# Tuning an antibody interface on ribosomal protein uS15

The target is small ribosomal subunit protein uS15: MYLTKEVKESIFEKHGKGKNDTGSSEGQIALFTHRINHLTEHLKNNRKDYNTERSLVMMVGKRRSLLDYLKKKDILRYRAIIKELGIRK

The starting binder is an antibody Fv: VH: QVQLVQSGAEVKKPGSSVKVSCKASGYNFLLSTVSWVRQAPGQGLEWIGGIALLVETLNYNAKFQGRVTITVDKSTTTAYMELSSLRSEDTAVYFCARGRGVVSPAPFDVWGQGTTVTVSS VL: DIQMTQSPSSLSASVGDRVTITCKASQSVDDDLAWYQQKPGKAPKFLIYAASKLQSGVPDRFSGSGSGTDFTLTISSLQPEDFATYFCQQLMSSPFTFGQGTKLEIK

Predicted complex (target, then binder):
Amino acid sequence: MYLTKEVKESIFEKHGKGKNDTGSSEGQIALFTHRINHLTEHLKNNRKDYNTERSLVMMVGKRRSLLDYLKKKDILRYRAIIKELGIRK
Amino acid sequence: QVQLVQSGAEVKKPGSSVKVSCKASGYNFLLSTVSWVRQAPGQGLEWIGGIALLVETLNYNAKFQGRVTITVDKSTTTAYMELSSLRSEDTAVYFCARGRGVVSPAPFDVWGQGTTVTVSS
Amino acid sequence: DIQMTQSPSSLSASVGDRVTITCKASQSVDDDLAWYQQKPGKAPKFLIYAASKLQSGVPDRFSGSGSGTDFTLTISSLQPEDFATYFCQQLMSSPFTFGQGTKLEIK
């Protein structure tokens, strides 16, 4: 189980903030990044898992939407989170 | 329509490096893989490596490990392959090819025209 | 590394002949096998995926079969434009190796 309640809470604790954003953009971006990395490694060993592949494509799209939102809202936070998580532009 | 257009032929000295470009157009570049394949004169096809563009996962044939670097410029939808420490046996036509897989390989359904690299002493 | 061995290395045949080219993997690749056609001076052309599924636009005289380690490409009625070299490729595990090729000459 790669996304337990405890792992999810740790991700939001580390990357989340609450003040201007009820679900921190950084927290959600970090969560998607964890899921994306896990599913990518899974698919390397489960090449014909097309349902998971489809889910991966959707998650990358959702993360991109959050990144685009953050970039418009605050470019410095955007640059910080992509550097911290190792996300290319 | 869908196409991959590669940079022009190169003549190189042993010990130097070559960087071949592969410009993609007519499709969603990010939902694909790009692979590099070479063919020495009169020989078969040899997979060099590739990149899954959505997740930016690189995969190299161990034979070329340490000498090959695959990079991508997403803003220009262009992939690059750089091969260093060139030897005469690196003389070949270098192809880029699109795979439709997101992470896992898929057949290479679109190929570039090839770039002839000649390494001469 | 999974080695892909094609047989024969070359053959000659007449227009209208049925031609079979084989590809053998050193270990199972399930059905993760593709076939390509390459004419001199050109890039390979994709023909068949998943061992037996024909790519759109490929003439139906081409067919593929097999799974595991033993695969065949069949041309049911050879045409003059089928003069080419044919390659199989396994897509199961990196490095994604090709067979050495089969050169088909038409008499």

The site combines a helical face with basic loops. On the helices, target T40, L43, L56, V57 and V60 form a largely nonpolar surface beside acidic E53, covered by heavy-chain leucines and valines. One target loop presents R47 and K48 to light-chain aspartates, while R88, in the target's tail, meets CDR-H2.

Each mutant is compared with the current lead, initially the starting Fv. Numbering runs sequentially along each chain rather than following an antibody scheme. All structures and binding effects here are inferred by computation, not measured.

## The edges of the site

The first mutant swaps M to W at light-chain position 92, in CDR-L3, where methionine only grazes target R47. Predicted binding is essentially unchanged, so methionine stays. Tryptophan makes the same glancing contact, suggesting that its extra bulk finds little to rest on.

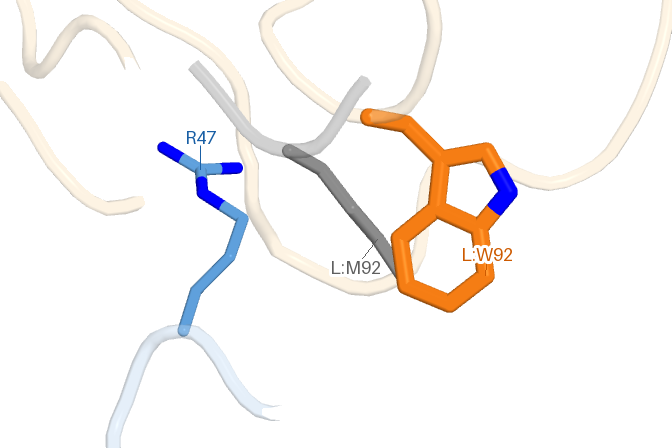
Light-chain M to W at position 92 beside target R47, with the old side chain gray, the new one orange and target residues blue. Only one of the repeated predictions is pictured each time, with dashes for its possible hydrogen bonds; the text follows the consensus of the predictions, so the two can differ.

In CDR-H1, heavy-chain L31 rests against target V57. Swapping L to I at position 31 leaves predicted binding about level, and leucine is retained. Isoleucine, which branches closer to the backbone, touches V57 more lightly, apparently at little cost.

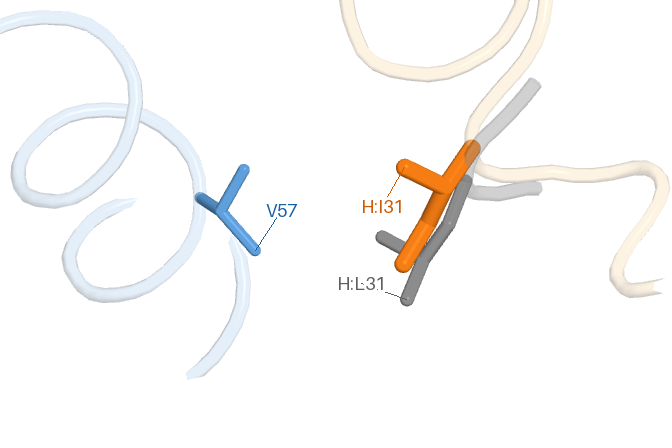
Heavy-chain L to I at position 31, shown with target V57.

The next mutant swaps L to E at both heavy-chain positions 30 and 58, in CDR-H1 and CDR-H2. Neither leucine has a stable contact with the target. The pair is predicted to strengthen binding and becomes the current lead. E30 forms a salt bridge with target R64, while E58 has no steady partner in this model. The bridge plausibly helps, even though heavy-chain K74 now brings a like charge near R64, but neither swap is tested alone.

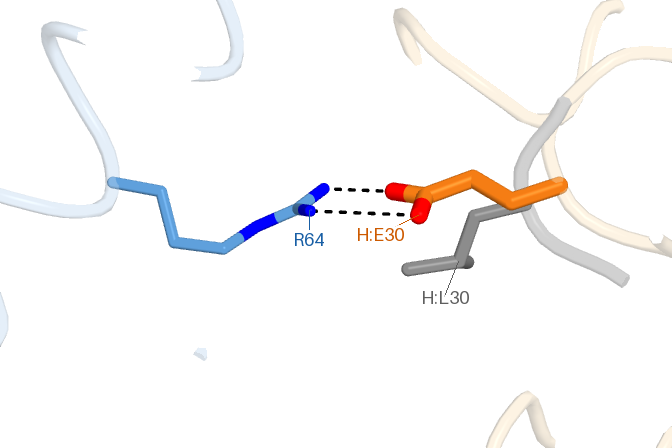
Heavy-chain L to E at position 30, shown with target R64.

## Around the target's R47 loop

Heavy-chain S104, in CDR-H3, brushes target R47, and light-chain D31, in CDR-L1, forms a salt bridge with target K48. Swapping S to D at position 104 and D to N at position 31 is predicted to weaken binding, so both are dropped. The mutant cannot be placed reliably on the target, leaving no contacts to explain the result. Asparagine lacks the charge that paired with K48, but that is only a possible cause.

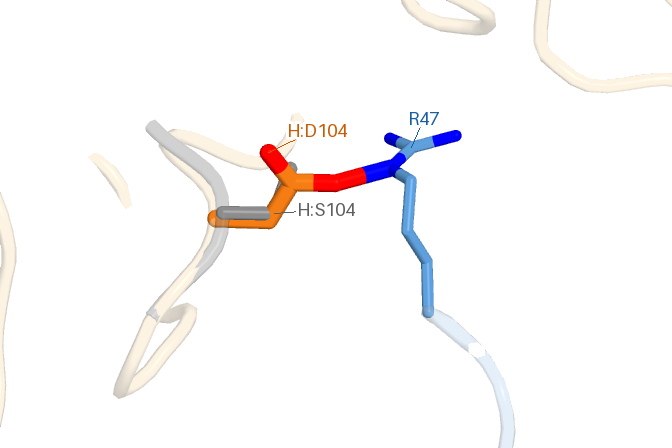
Heavy-chain S to D at position 104, shown with target R47.

Further along CDR-H3 comes A to R at heavy-chain position 106, where alanine just reaches target R47. This swap is predicted to strengthen binding and is carried forward. Arginine lies against target Y50 and forms a salt bridge with target E53. It probably suits this spot because its long side chain can cover an aromatic ring while delivering positive charge to a nearby acid.

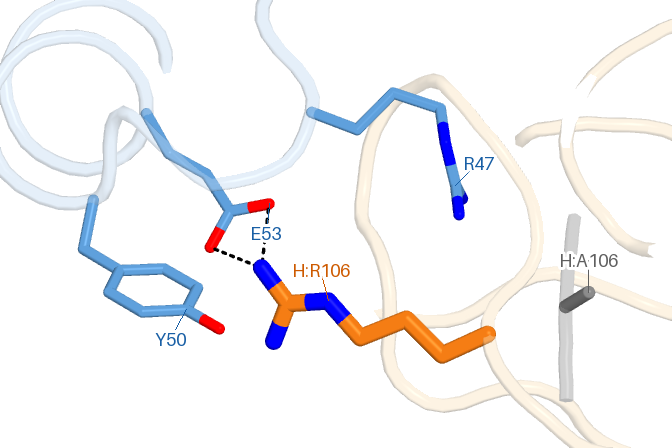
Heavy-chain A to R at position 106, shown with target R47, Y50 and E53.

Light-chain L91, in CDR-L3, makes a backbone hydrogen bond to target R47. With L to V at position 91, computed binding hardly moves and the current lead stands. Valine has no lasting target contact, but neighboring light-chain M92 settles against R47, which may offset the lost bond.

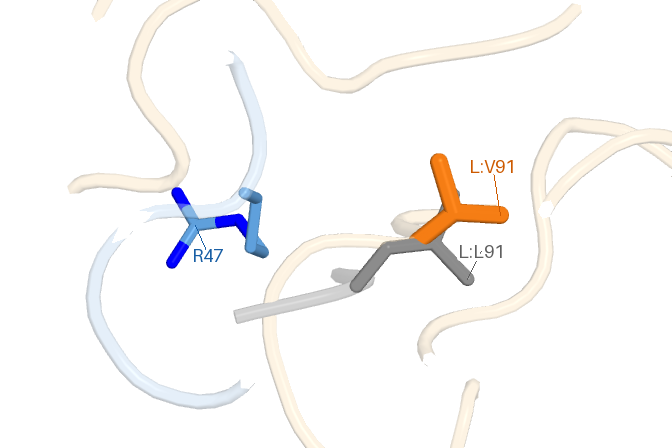
Light-chain L to V at position 91, shown with target R47.

## CDR-H2 and the target's tail

In the current lead, heavy-chain E56 lies against target R88 and makes a backbone hydrogen bond to it. The swap of E to L at position 56 is predicted to strengthen binding, and this mutant takes over. Leucine preserves both interactions and also reaches target K89. Arginine and lysine carry their charges on hydrocarbon stems, and a nonpolar side chain may fit against those stems better than glutamate does.

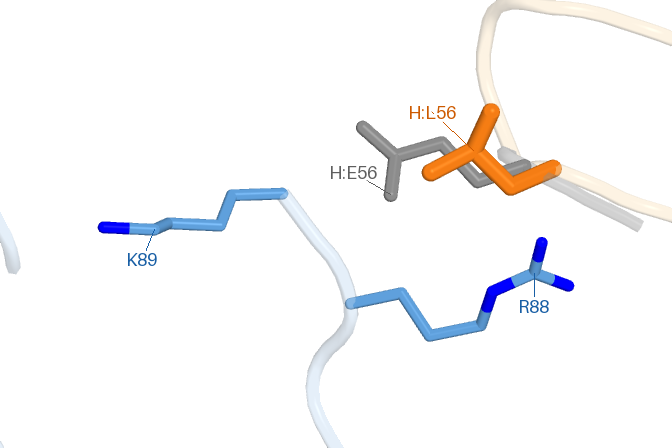
Heavy-chain E to L at position 56, shown with target R88 and K89.

By now heavy-chain E58 has a salt bridge with target R88. Changing E to Y at position 58 is predicted to weaken binding, so glutamate stays. Tyrosine only skims R88. Heavy-chain L56 also loses its hydrogen bond to R88 and its contact with K89, and heavy-chain R106 comes away from target Y50. The charge pair may therefore steady the interface beyond its immediate surroundings.

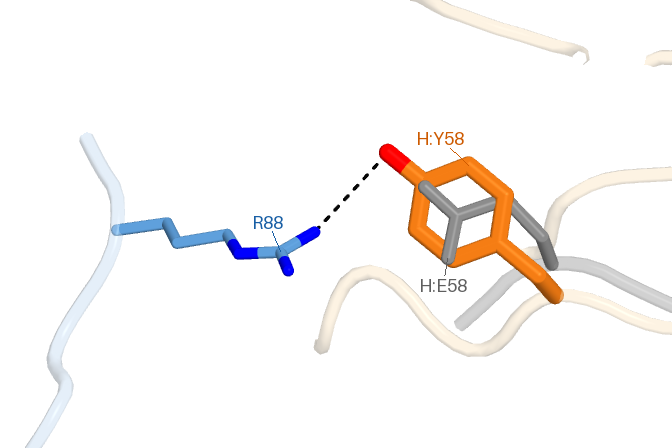
Heavy-chain E to Y at position 58, shown with target R88.

Two heavy-chain swaps come together next: L to P at position 53, which has no regular target partner, and L to M at position 56, which touches target R88 and K89. The combination is predicted to strengthen binding, and both enter the current lead.

Proline stays clear of the target, and methionine keeps the packing and backbone bond at R88. Heavy-chain K74, in the framework, now meets K89 instead, and light-chain D32 gains a salt bridge with target K48. Proline might stiffen the loop in a useful shape, or flexible methionine might fit the tail better; their contributions cannot be separated.

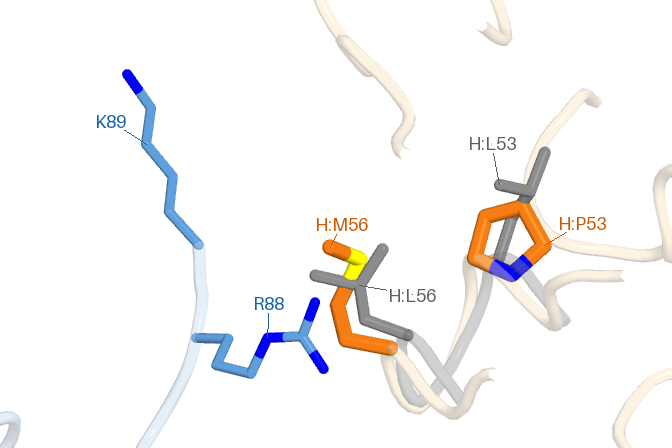
Heavy-chain L to M at position 56 and L to P at position 53, shown with target R88 and K89.

Another heavy-chain pair is V to L at position 55 and M to D at position 56. The valine sits against target L56, and the methionine against target R88. This mutant is predicted to weaken binding sharply and is set aside. Leucine still touches target L56, and aspartate even adds a salt bridge with R88, but heavy-chain V103 and S104 lose their packing against target T40 and R47, respectively. A local charge pair seems unable to make up for a disturbed fit at CDR-H3.

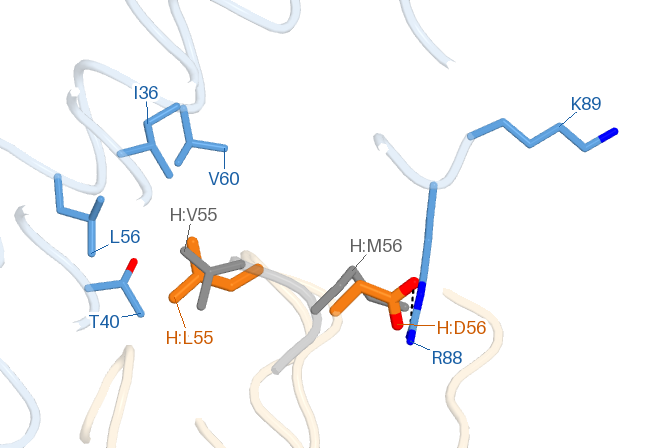
Heavy-chain V to L at position 55 and M to D at position 56, shown with target I36, T40, L56, V60, R88 and K89.

## From CDR-L3 to the helical face

Light-chain F96, in CDR-L3, has no consistent contact with the target. Swapping F to Y at position 96 makes no appreciable difference to predicted binding, and phenylalanine remains. Tyrosine comes just within reach of target R47, probably too marginally for its added hydroxyl to matter.

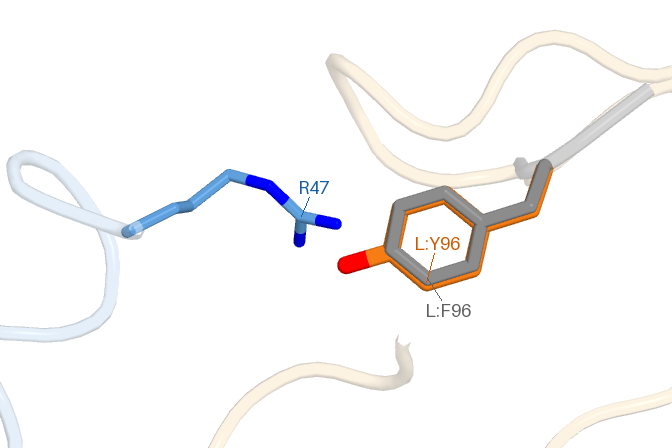
Light-chain F to Y at position 96, shown with target R47.

Heavy-chain L54, in CDR-H2, nestles against target L56, V57 and V60. A swap of L to K at position 54 is predicted to weaken binding and is not kept. Lysine holds on to V60 alone, and light-chain D32 loses its bridge to target K48. A slender, charged side chain is likely a poor substitute for branched leucine on this hydrophobic patch.

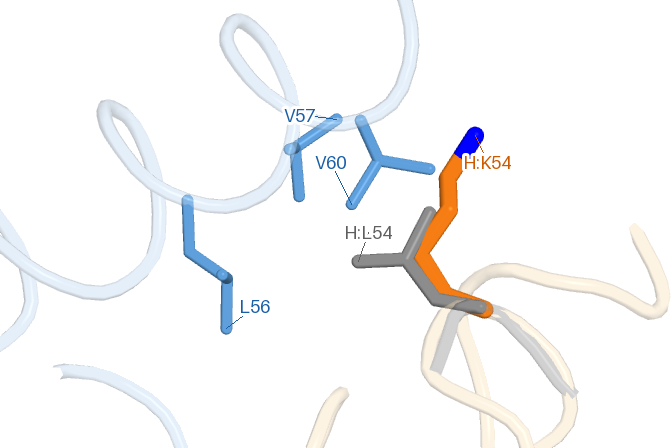
Heavy-chain L to K at position 54, shown with target L56, V57 and V60.

The following mutant combines L to I at heavy-chain position 31 with V to L at heavy-chain position 55, where the old residues contact target V57 and L56, respectively. Together they are predicted to weaken binding, leaving the current lead in place. Isoleucine maintains contact with V57, but the new leucine shifts to target I36 and T40. Heavy-chain S104 loses its packing against target R47, and light-chain D32 its bridge to K48. Since the position 31 swap alone is neutral in the starting Fv, extra bulk at 55 is the likelier cause.

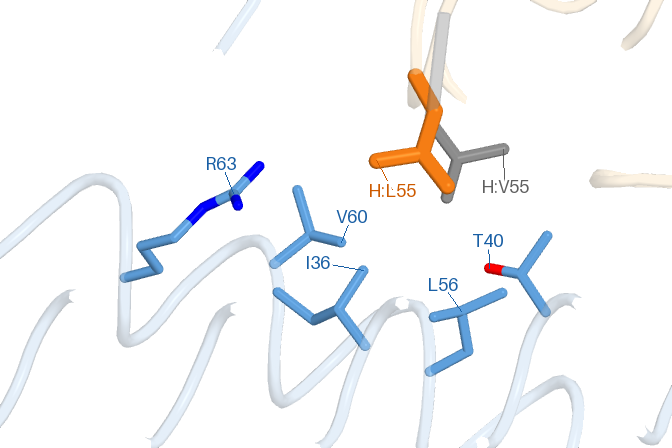
Heavy-chain V to L at position 55, shown with target I36, T40, L56, V60 and R63.

A single swap, V to K at heavy-chain position 55, again replaces the valine resting on target L56. It is predicted to weaken binding greatly, and valine stays. Lysine hydrogen-bonds to target N37 and leans on T40, and the surrounding contacts rearrange.

Heavy-chain L31 gains target V60, L54 trades target V57 for I36, and K74 bonds to the backbone of target R88. Meanwhile, heavy-chain M56 loses its backbone bond to R88, and E58 its salt bridge. Accommodating a long, charged residue appears to pull CDR-H2 out of its favored position.

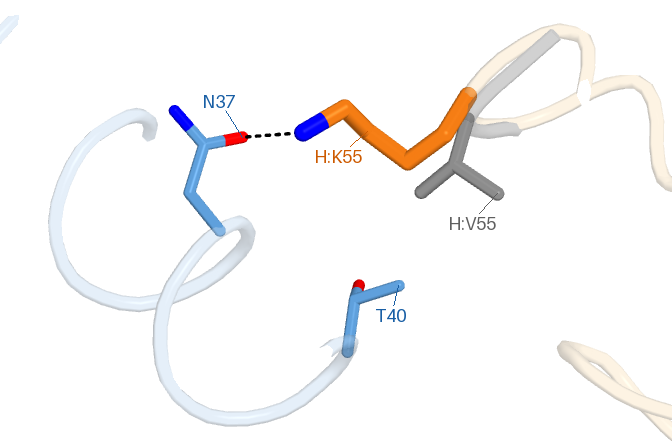
Heavy-chain V to K at position 55, with the old binder overlaid on the new pose beside target N37 and T40.

## Charges around the rim

Heavy-chain E30 pairs with target R64, while heavy-chain M56 packs and hydrogen-bonds at target R88. Swapping E to D at position 30 and M to D at position 56 is predicted to weaken binding, so neither is adopted. D30 loses the salt bridge, perhaps because it is a carbon shorter, and D56 touches R88 without the backbone bond. Heavy-chain K74 no longer sits near the like charge of R64, but any relief seems insufficient. Either swap could be responsible.

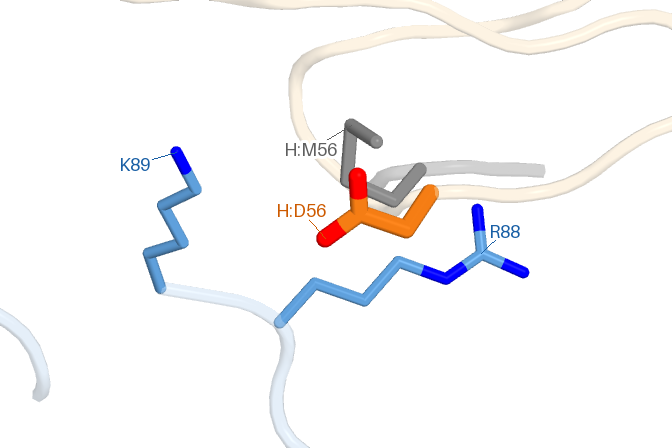
Heavy-chain M to D at position 56, shown with target R88 and K89.

In CDR-H3, R to K at heavy-chain position 100 replaces a residue with no persistent target contact. Predicted binding holds steady, and arginine is retained. Lysine likewise finds no partner and preserves the charge, so the target probably sees little difference.

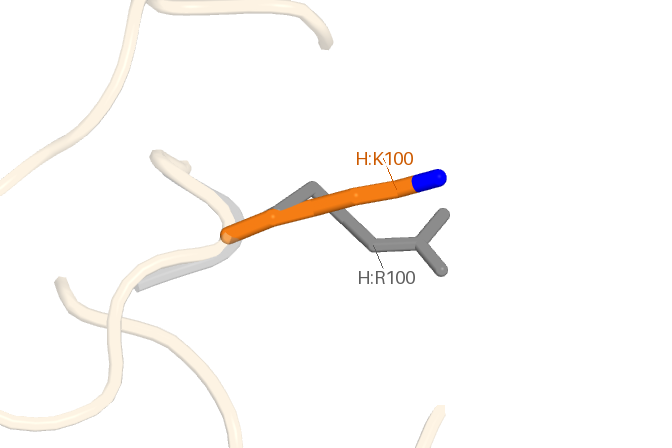
Heavy-chain R to K at position 100, with no target residue near enough to draw.

Heavy-chain S104 lies against target R47, and light-chain D32 forms salt bridges with target R47 and K48. A mutant with S to K at position 104 and D to G at position 32 is predicted to bind about as well as the current lead, which it does not replace. Lysine runs along target K44 and hydrogen-bonds to its backbone, while glycine scarcely meets R47. Light-chain D31 picks up a bridge to R47, but light-chain L91 loses its bond there, and heavy-chain V102 leaves target V57. The gains and losses may roughly cancel.

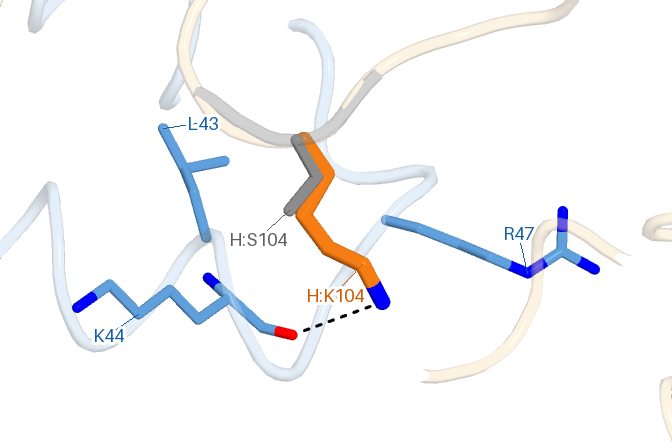
Heavy-chain S to K at position 104, shown with target L43, K44 and R47.

## The whole interface

The best design overall carries heavy-chain E30, P53, M56, E58 and R106, with the light chain unchanged. Together these swaps are predicted to strengthen binding greatly over the starting Fv, and the interface is modelled with confidence.

Its sequence is: VH: QVQLVQSGAEVKKPGSSVKVSCKASGYNFELSTVSWVRQAPGQGLEWIGGIAPLVMTENYNAKFQGRVTITVDKSTTTAYMELSSLRSEDTAVYFCARGRGVVSPRPFDVWGQGTTVTVSS VL: DIQMTQSPSSLSASVGDRVTITCKASQSVDDDLAWYQQKPGKAPKFLIYAASKLQSGVPDRFSGSGSGTDFTLTISSLQPEDFATYFCQQLMSSPFTFGQGTKLEIK

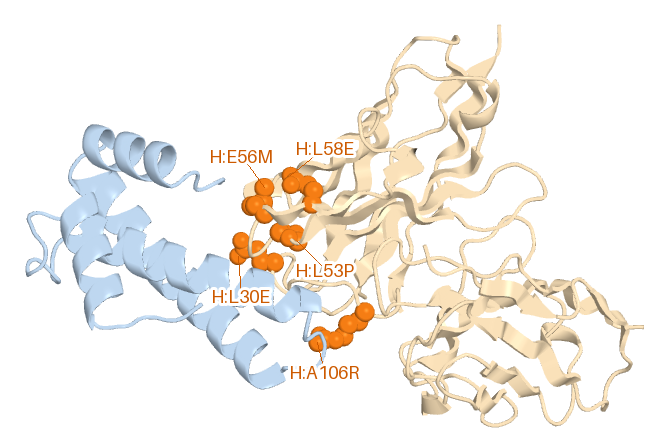
The whole final complex, with the target pale blue, the binder pale orange and side chains that differ from the start as orange spheres.

The predictions favor a closely fitted nonpolar center. Heavy-chain L31, L54, V55, V102 and V103 cover the target's helical face, with leucine preferred over lysine at 54 and compact valine over leucine or lysine at 55. At the target's tail, they favor nonpolar leucine or methionine at heavy-chain 56, the latter tested with proline at 53.

Around that center, they favor complementary charges with enough reach: glutamates at heavy-chain 30 and 58 for target R64 and R88, and arginine at heavy-chain 106 for target E53 and nearby Y50. Light-chain D31 and D32 engage the target's R47 and K48 loop, supported by heavy-chain S104 and backbone bonds from heavy-chain P105 and light-chain L91, although D32 can give way to glycine when heavy-chain 104 is lysine.

The models argue against lysine at heavy-chain 54 or 55 and tyrosine at 58. Paired swaps also cast doubt on leucine at heavy-chain 55, aspartate at heavy-chain 30, 56 or 104, and removing the charge at light-chain 31. Even on this basic target, an added acid is expected to help only where it reaches a partner without disturbing the neighboring packing.